Engineer: The target is the immunodominant staphylococcal antigen IsaB family protein from Macrococcus canis.

Target sequence: MKTKHLLSAAILITTLLGSVAPHAAVAKSETMQPYYTYNGFTKWNHTFVLDQYFVKSLNNGSFKINGTQLTKRAVINNPSATKHIKDTTITYSGKYVTQIQFPVQANKISKSAFMKAHKNNQLIDHNKTTVTYQTKTGIYFGTFNKNGYLTSITIAKNTTVY

Starting minibinder: MSELYRELTRQYTEAQAEYNAIPDISPDSLSAEERDALEALQARILALQHKRNEELDRIAAAQ

Folding the sequences together gives this model.
């Protein structure tokens, strides 16, 4: 019945999952949680990119995207690899996560809106296609299409060459 | 931590568990109704996190 499709996320979740019952999550120590977490496909969402708390988390490296965060130790290993979780691309150097890149819903966030939301972080460069910020853990940048709209975010850790 | 922070964290954790129980299906593969329900759940999770972080920062500023 099409007219009942608006009624309940619980009905939708049961339909998608069959007979899976929700389980209460066990609370973890809040001191061990990242300050900001996003789980999901990022291409379908743009709102969290402008959230002041996401922006704050970028500067301190206190975030997880699809269960992944930058590794705190900075070691360059010869083997480089990538992994994909949903539409997030994760770059490793050996066992260390050194880069996280994800798409953003196109044609929603202009360069000026992005820079306004990120104004409290240190801008170090910008041009037609990129806006780059310095963080305590490395850099991040937004990539923009030819119409000036954000299409992806790349977050990279400072690395030490040994 | 305040009672508000703990209640927001509880609700956030429950909503995240609800999201994590959904199969890893691209939104491109969902009906419009299924996509809307998924987006509403994600919007609720993000709103809870926003409020939780607001309370966390209030507590830190009161130190």
């Amino acid at each position: 019945m099409k007219t009942k499709h608006l009624l309940s996320a619980a009905i939708l979740i049961t339909t998608l999952l069959g007979s899976v019952a929700p389980h209460a999550a066990v609370a973890k120590s809040e001191t061990m949680q990242p300050y900001y977490t996003y789980n999901g496909f990022t291409k379908w969402n743009h709102t969290f990119v402008l959230d002041q708390y996401f922006v704050k988390s970028l500067n301190n490296g206190s975030f997880k995207i699809n269960g992944t965060q930058l590794t705190k130790r900075a070691v360059i290993n010869n083997p480089s690899a990538t992994k994909h979780i949903k539409d997030t691309t994760i770059t490793y150097s050996g066992k260390y996560v050194t880069q996280i890149q994800f798409p953003v819903q196109a044609n929603k966030i202009s360069k000026s809106a992005f820079m306004k939301a990120h104004k409290n972080n240190q801008l170090i460069d910008h041009n037609k296609t990129t806006v780059t910020y310095q963080t305590k853990t490395g850099i991040y940048f937004g990539t923009f299409n030819k119409n000036g709209y954000l299409t992806s975010i790349t977050i990279a850790k400072n690395t030490t060459v040994y | 931590m305040s009672e508000l922070y703990r209640e927001l964290t509880r609700q956030y954790t429950e909503a995240q568990a609800e999201y994590n129980a959904i199969p890893d299906i691209s939104p491109d593969s969902l009906s419009a109704e299924e996509r809307d329900a998924l987006e509403a759940l994600q919007a609720r999770i993000l709103a809870l996190q926003h409020k939780r972080n607001e309370e966390l920062d209030r507590i830190a500023a009161a130190q």

All structures and binding outcomes here are predicted, and none are measured.

If N53F went into the binder, would the complex be more or less stable?

Analyst: More stable, by prediction. Binder Asn53 hydrogen-bonds to the backbone of target Tyr35 and rests against target Tyr35 and Tyr53. Phenylalanine gives up that bond and sits against target Pro34, Tyr36 and Tyr53, probably a better match for these rings. The binder shifts, and its Asp57 trades target Tyr35 and Lys56 for a hydrogen bond to target Tyr53. N53F joins the parent sequence.

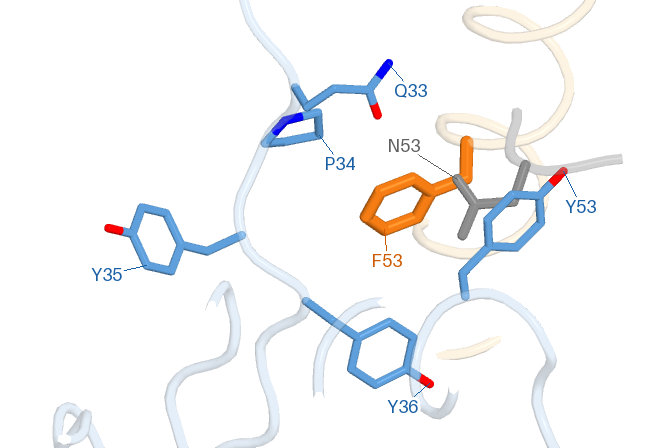
N53F, with the old side chain gray, the new one orange, and target residues including Pro34, Tyr36 and Tyr53 blue. The close-ups each come from a single predicted structure, whose polar contacts are dashed; the description keeps to bonds found in a majority of the models.

Engineer: Is S26Y+E39Q+R44M+F53Q likely to harm binding?

Analyst: Yes, it is predicted to be harmful. In the binder's second helix, Gln39 bonds to the backbone of target Trp44 and Met44 reaches target Ile13, but Gln53 loses target Pro34 and Tyr36. Removing the phenyl ring may outweigh the gains, though no mutation is isolated.

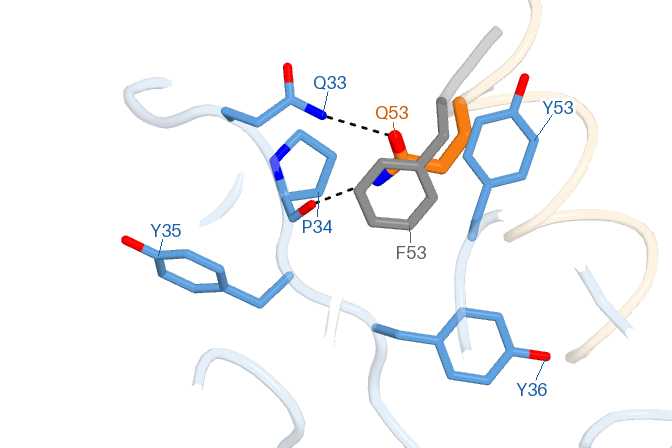
F53Q beside target Pro34, Tyr35, Tyr36 and Tyr53.

Engineer: Rate Y19F+D24E+L46N+F53Q: helps, hurts, or neutral?

Analyst: It hurts badly in the prediction. No reliable pose emerges, so only the old contacts offer clues. Binder Leu46 lies against target Tyr38 and Phe48, and making both it and binder Phe53 polar plausibly weakens the hydrophobic face of the second helix.

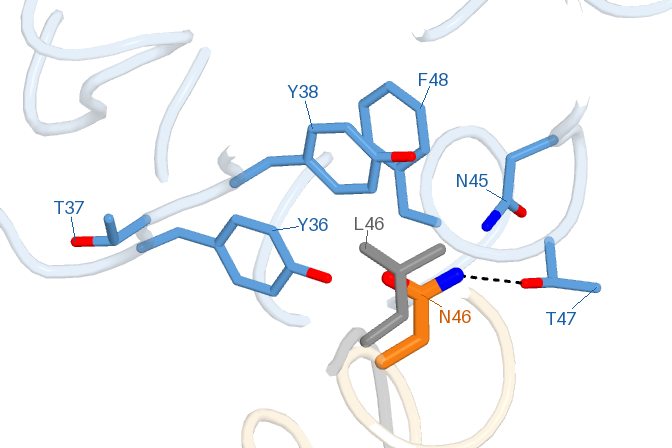
L46N with target Tyr38, Thr47 and Phe48.

Engineer: Would E14Q+D24Q+I25M+D57L outcompete the parent sequence for the target?

Analyst: No, it is expected to lose by a wide margin. In the binder's loop, Gln24 gives up the salt bridge to target Lys86 and meets target Phe41 and Trp44. Binder Leu57 touches target Pro34 and Tyr53 but cannot keep aspartate's hydrogen bond to that tyrosine. The whole binder docks differently, so blame is hard to assign.

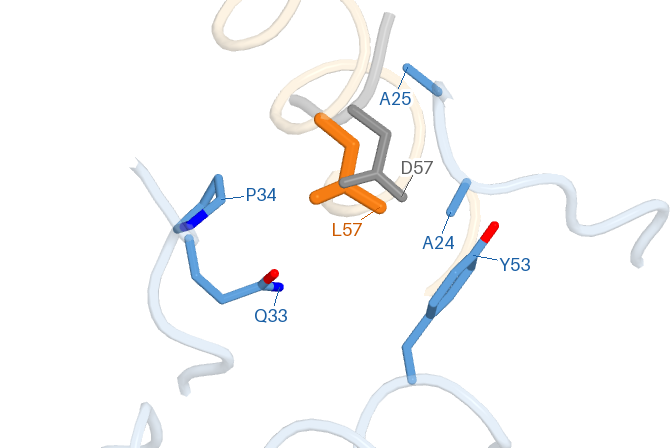
D57L near target Pro34 and Tyr53, with the old binder laid onto the new pose.

Engineer: Would D28E make the complex more or less stable?

Analyst: About equally stable, as modelled. This binder loop residue keeps its salt bridge to target Lys43, and the longer glutamate also reaches target Trp44, to no clear benefit. The parent sequence keeps Asp28.

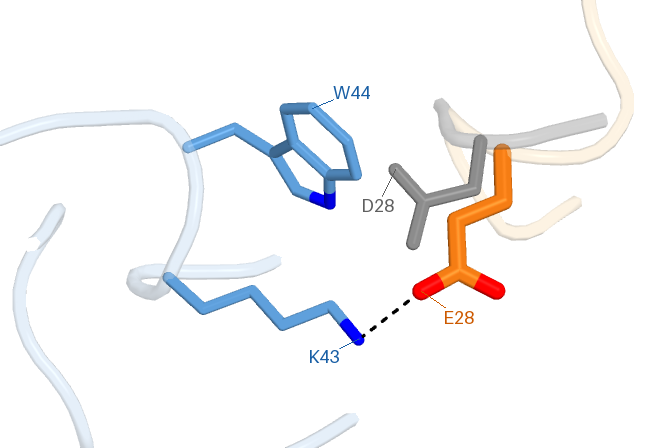
D28E beside target Lys43 and Trp44.

Engineer: Is Y5W+A21D+E34L+F53K likely to be harmful?

Analyst: Yes, binding is predicted to weaken. Binder positions 5, 21 and 34 make no lasting contact before or after. Binder Lys53 bonds to the backbone of target Tyr35, as asparagine does, and leaves target Pro34 and Tyr36. That again suggests this patch prefers a ring to a polar side chain.

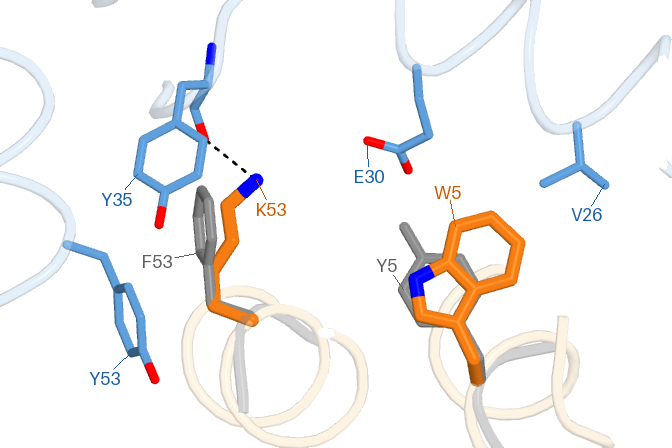
F53K and Y5W with target Val26, Glu30, Tyr35 and Tyr53, the old binder laid onto the new pose.

Engineer: Does A17K+E39I+Q42W+D57K help, hurt, or change little?

Analyst: It is predicted to hurt greatly, and its placement is too uncertain to read new contacts. In the parent sequence, Gln42 hydrogen-bonds to target Tyr38 and the backbone of target Asn39, so tryptophan may be too bulky there. D57K also reverses the charge of a residue bonded to target Tyr53.

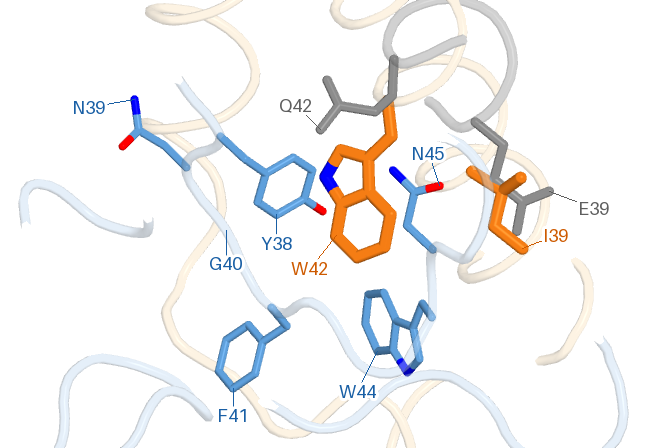
Q42W and E39I with target Tyr38, Asn39 and Trp44.

Engineer: Would Q16V+E39I+Q49W+H50V outcompete the parent sequence?

Analyst: No, it is predicted to fall far behind, with no dependable docking. Binder Gln49 normally bonds to the backbone of target Thr37, and binder His50 to target Asp51. Valine cannot replace a side-chain hydrogen bond, and tryptophan may fit poorly along that target strand.

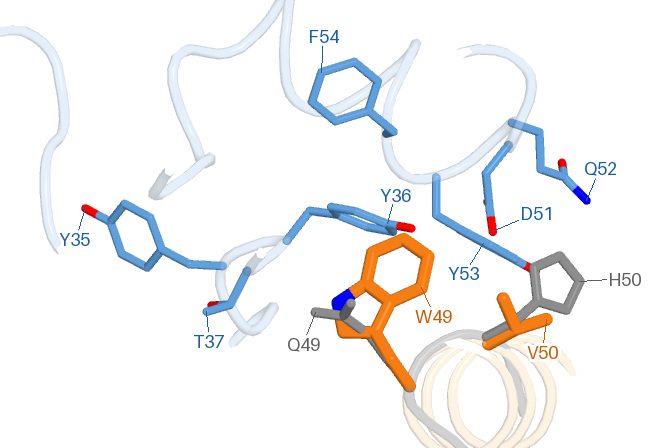
Q49W and H50V near target Tyr36, Thr37, Asp51 and Tyr53, with the variant laid onto the earlier design's pose.

Engineer: With T9V, is the complex more or less stable?

Analyst: Its computed stability is about the same. Thr9, in the binder's first helix, has no regular partner, and valine only grazes target Glu30. The pose shifts and binder Gln49 loses its packing against target Thr37, at no evident cost. T9V is not kept.

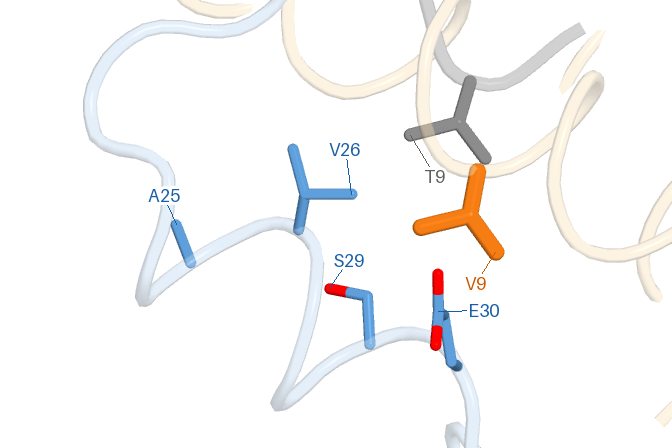
T9V near target Val26, Ser29 and Glu30.

Engineer: Is A15S+A37G+L46I+L56Y likely to harm binding?

Analyst: Yes, severely, according to the prediction. The contacts explain little: binder Ile46 still meets target Tyr38 and Phe48, and binder Tyr56 still meets target Pro34. Some packing is lost elsewhere, but hydrogen bonds to target Thr37 appear. Glycine at binder position 37 might loosen the second helix.

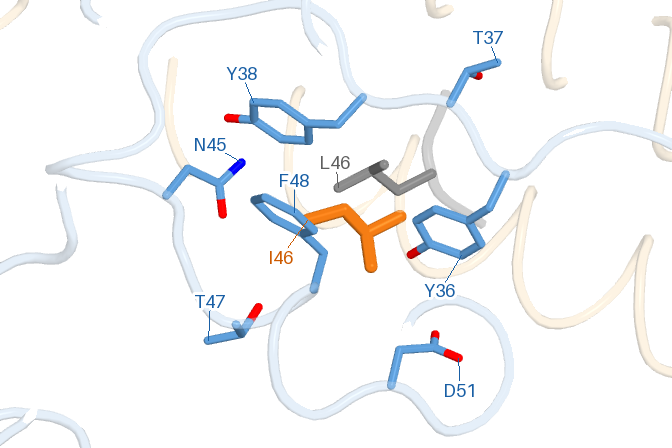
L46I beside target Tyr38 and Phe48.

Engineer: How do you rate E18I+Q42G+A43D+D57E: helpful, harmful, or neutral?

Analyst: Helpful, by prediction. Binder Glu18, in the first helix, has no stable partner, whereas isoleucine settles against target Ile13, a natural hydrophobic pairing. Binder Asp43 adds hydrogen bonds to target Asn45 and Thr47 that alanine cannot make, and binder Glu57 retains the bond to target Tyr53.

Binder Gly42 loses glutamine's bonds to target Tyr38 and Asn39, but in the shifted pose binder Tyr19 and Gln16 take up those partners. The salt bridge to target Lys86 disappears. This variant cannot apportion the credit, and all four mutations enter the parent sequence.

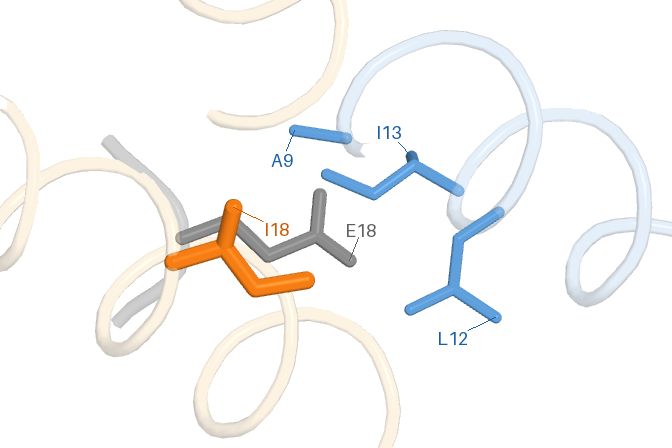
E18I near target Ala9, Leu12 and Ile13, with the old binder laid onto the new pose.

Engineer: Would R6Q outcompete this parent sequence?

Analyst: Plausibly not; they are predicted to be evenly matched. Binder Arg6 has no persistent contact, and glutamine merely brushes target Ala25, Ala27 and Lys28. The position looks peripheral, and the arginine stays.

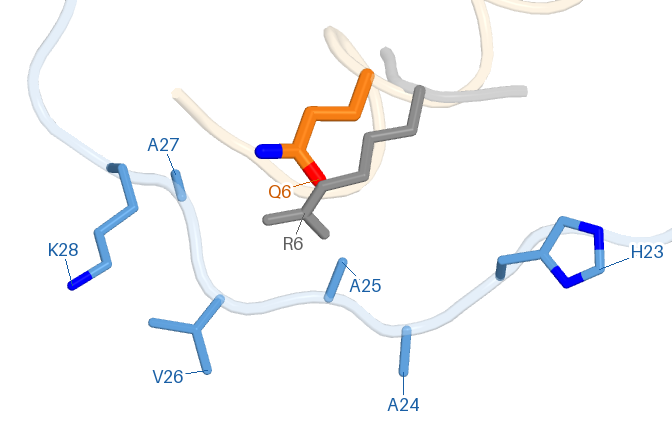
R6Q near target Ala25, Ala27 and Lys28.

Engineer: If I18E went in, would the complex be more or less stable?

Analyst: Much less stable, as computed. Restoring glutamate removes the contact with target Ile13. The binder shifts, its Tyr19 loses target Tyr38's hydrogen bond, and its Tyr19 and Ile22 both come off target Trp44. This single mutation shows that binder Ile18 matters in this sequence, probably by holding the first helix where its neighbors can engage. Isoleucine stays.

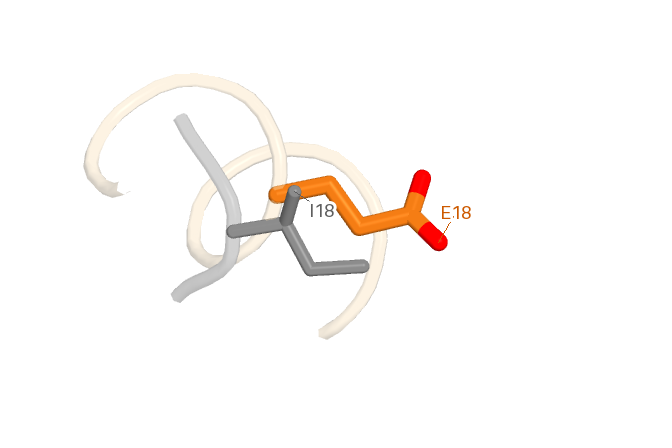
I18E, with the old binder laid onto the new pose and no target residue close enough to draw.

Engineer: Is E3N likely to be harmful?

Analyst: No, it is predicted to be neutral. Near the start of the binder's first helix, neither glutamate nor asparagine holds on to the target. The parent sequence is unchanged.

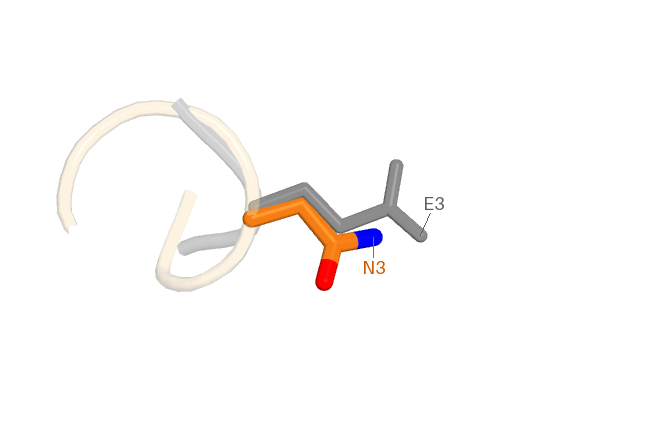
E3N, with the old binder laid onto the new pose and no target residue within drawing range.

Engineer: Rate Q16E+L30F+A37L+R44V: helps, hurts, or neutral?

Analyst: It hurts substantially in the model. Binder Leu30, in the loop, rests on target Leu6, and phenylalanine loses that contact. Binder Leu37 picks up target Leu6, binder Val44 meets target Ile13 and Leu16, and binder Glu16 still bonds to target Asn39. Meanwhile binder Ile18 leaves target Ile13 and binder Ile22 leaves target Trp44. The new hydrophobic residues may draw the target's helix into a less favorable arrangement.

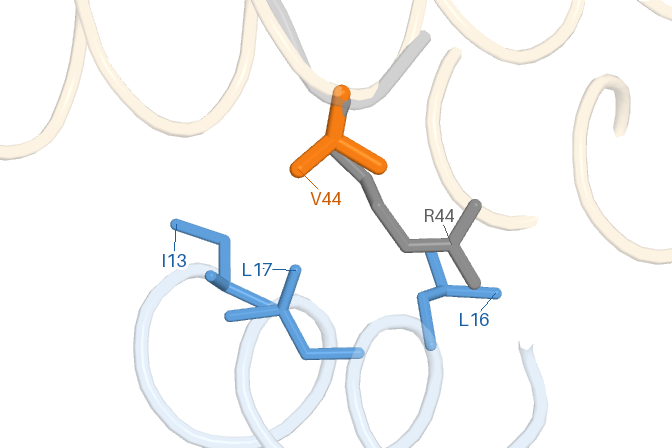
R44V beside target Ile13, Leu16 and Leu17.

Engineer: Would E3M+E7M+D43G+L46K beat the parent sequence for the target?

Analyst: No, it is expected to lose heavily. Neither methionine finds a steady partner. Binder Gly43 forfeits the hydrogen bonds to target Asn45 and Thr47, while binder Lys46 leaves target Tyr38 and lies against target Thr47, Phe48 and Asp51. Binder Ile18 again loses target Ile13. Both the missing bonds and a charge at an aromatic patch could contribute.

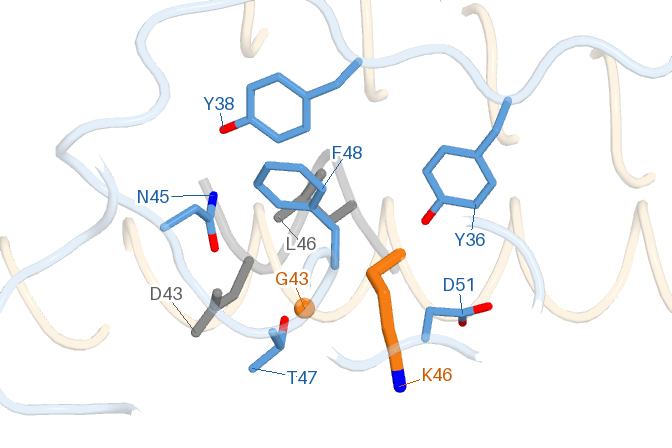
L46K and D43G with target Tyr38, Asn45, Thr47, Phe48 and Asp51.

Engineer: Which design is best overall?

Analyst: The one carrying E18I+Q42G+A43D+N53F+D57E, which is predicted to bind far better than the start and has a confidently modelled interface.

Final sequence: MSELYRELTRQYTEAQAIYNAIPDISPDSLSAEERDALEALGDRILALQHKRFEELERIAAAQ

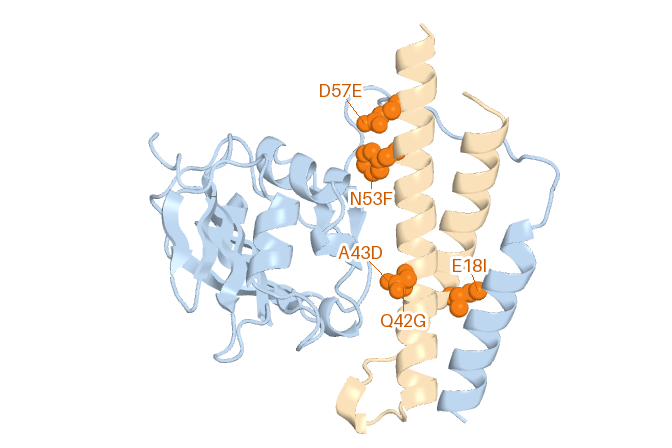
The whole final complex, with the target pale blue, the binder pale orange, and side chains that differ from the start as orange spheres.

Engineer: What does this target want from a binder?

Analyst: The predictions favor hydrophobic anchors on both helices. Single mutations support an aromatic ring at binder position 53, against target Pro34, Tyr36 and Tyr53, and an aliphatic side chain at position 18, against target Ile13. Binder Leu46, on target Tyr38 and Phe48, also looks worth keeping, though its replacements all come with other mutations. Binder Tyr19, Ile22, Pro27 and Leu38 gather around target Trp44.

With less direct evidence, they favor polar partners around those anchors: binder Asp43 for target Asn45 and Thr47, binder Gln16 and Gln49 for the target backbone at Asn39 and Thr37, binder His50 for target Asp51, and an acid at binder position 57 for target Tyr53.

They disfavor glutamate at binder position 18 and, within combined variants, polar or charged residues at 46 and 53, a bulky ring at 42, and loss of the acid at 57. The substitutions at binder positions 3, 6, 9 and 28 change little. Added contacts alone do not ensure better predicted binding, particularly when an existing anchor is displaced.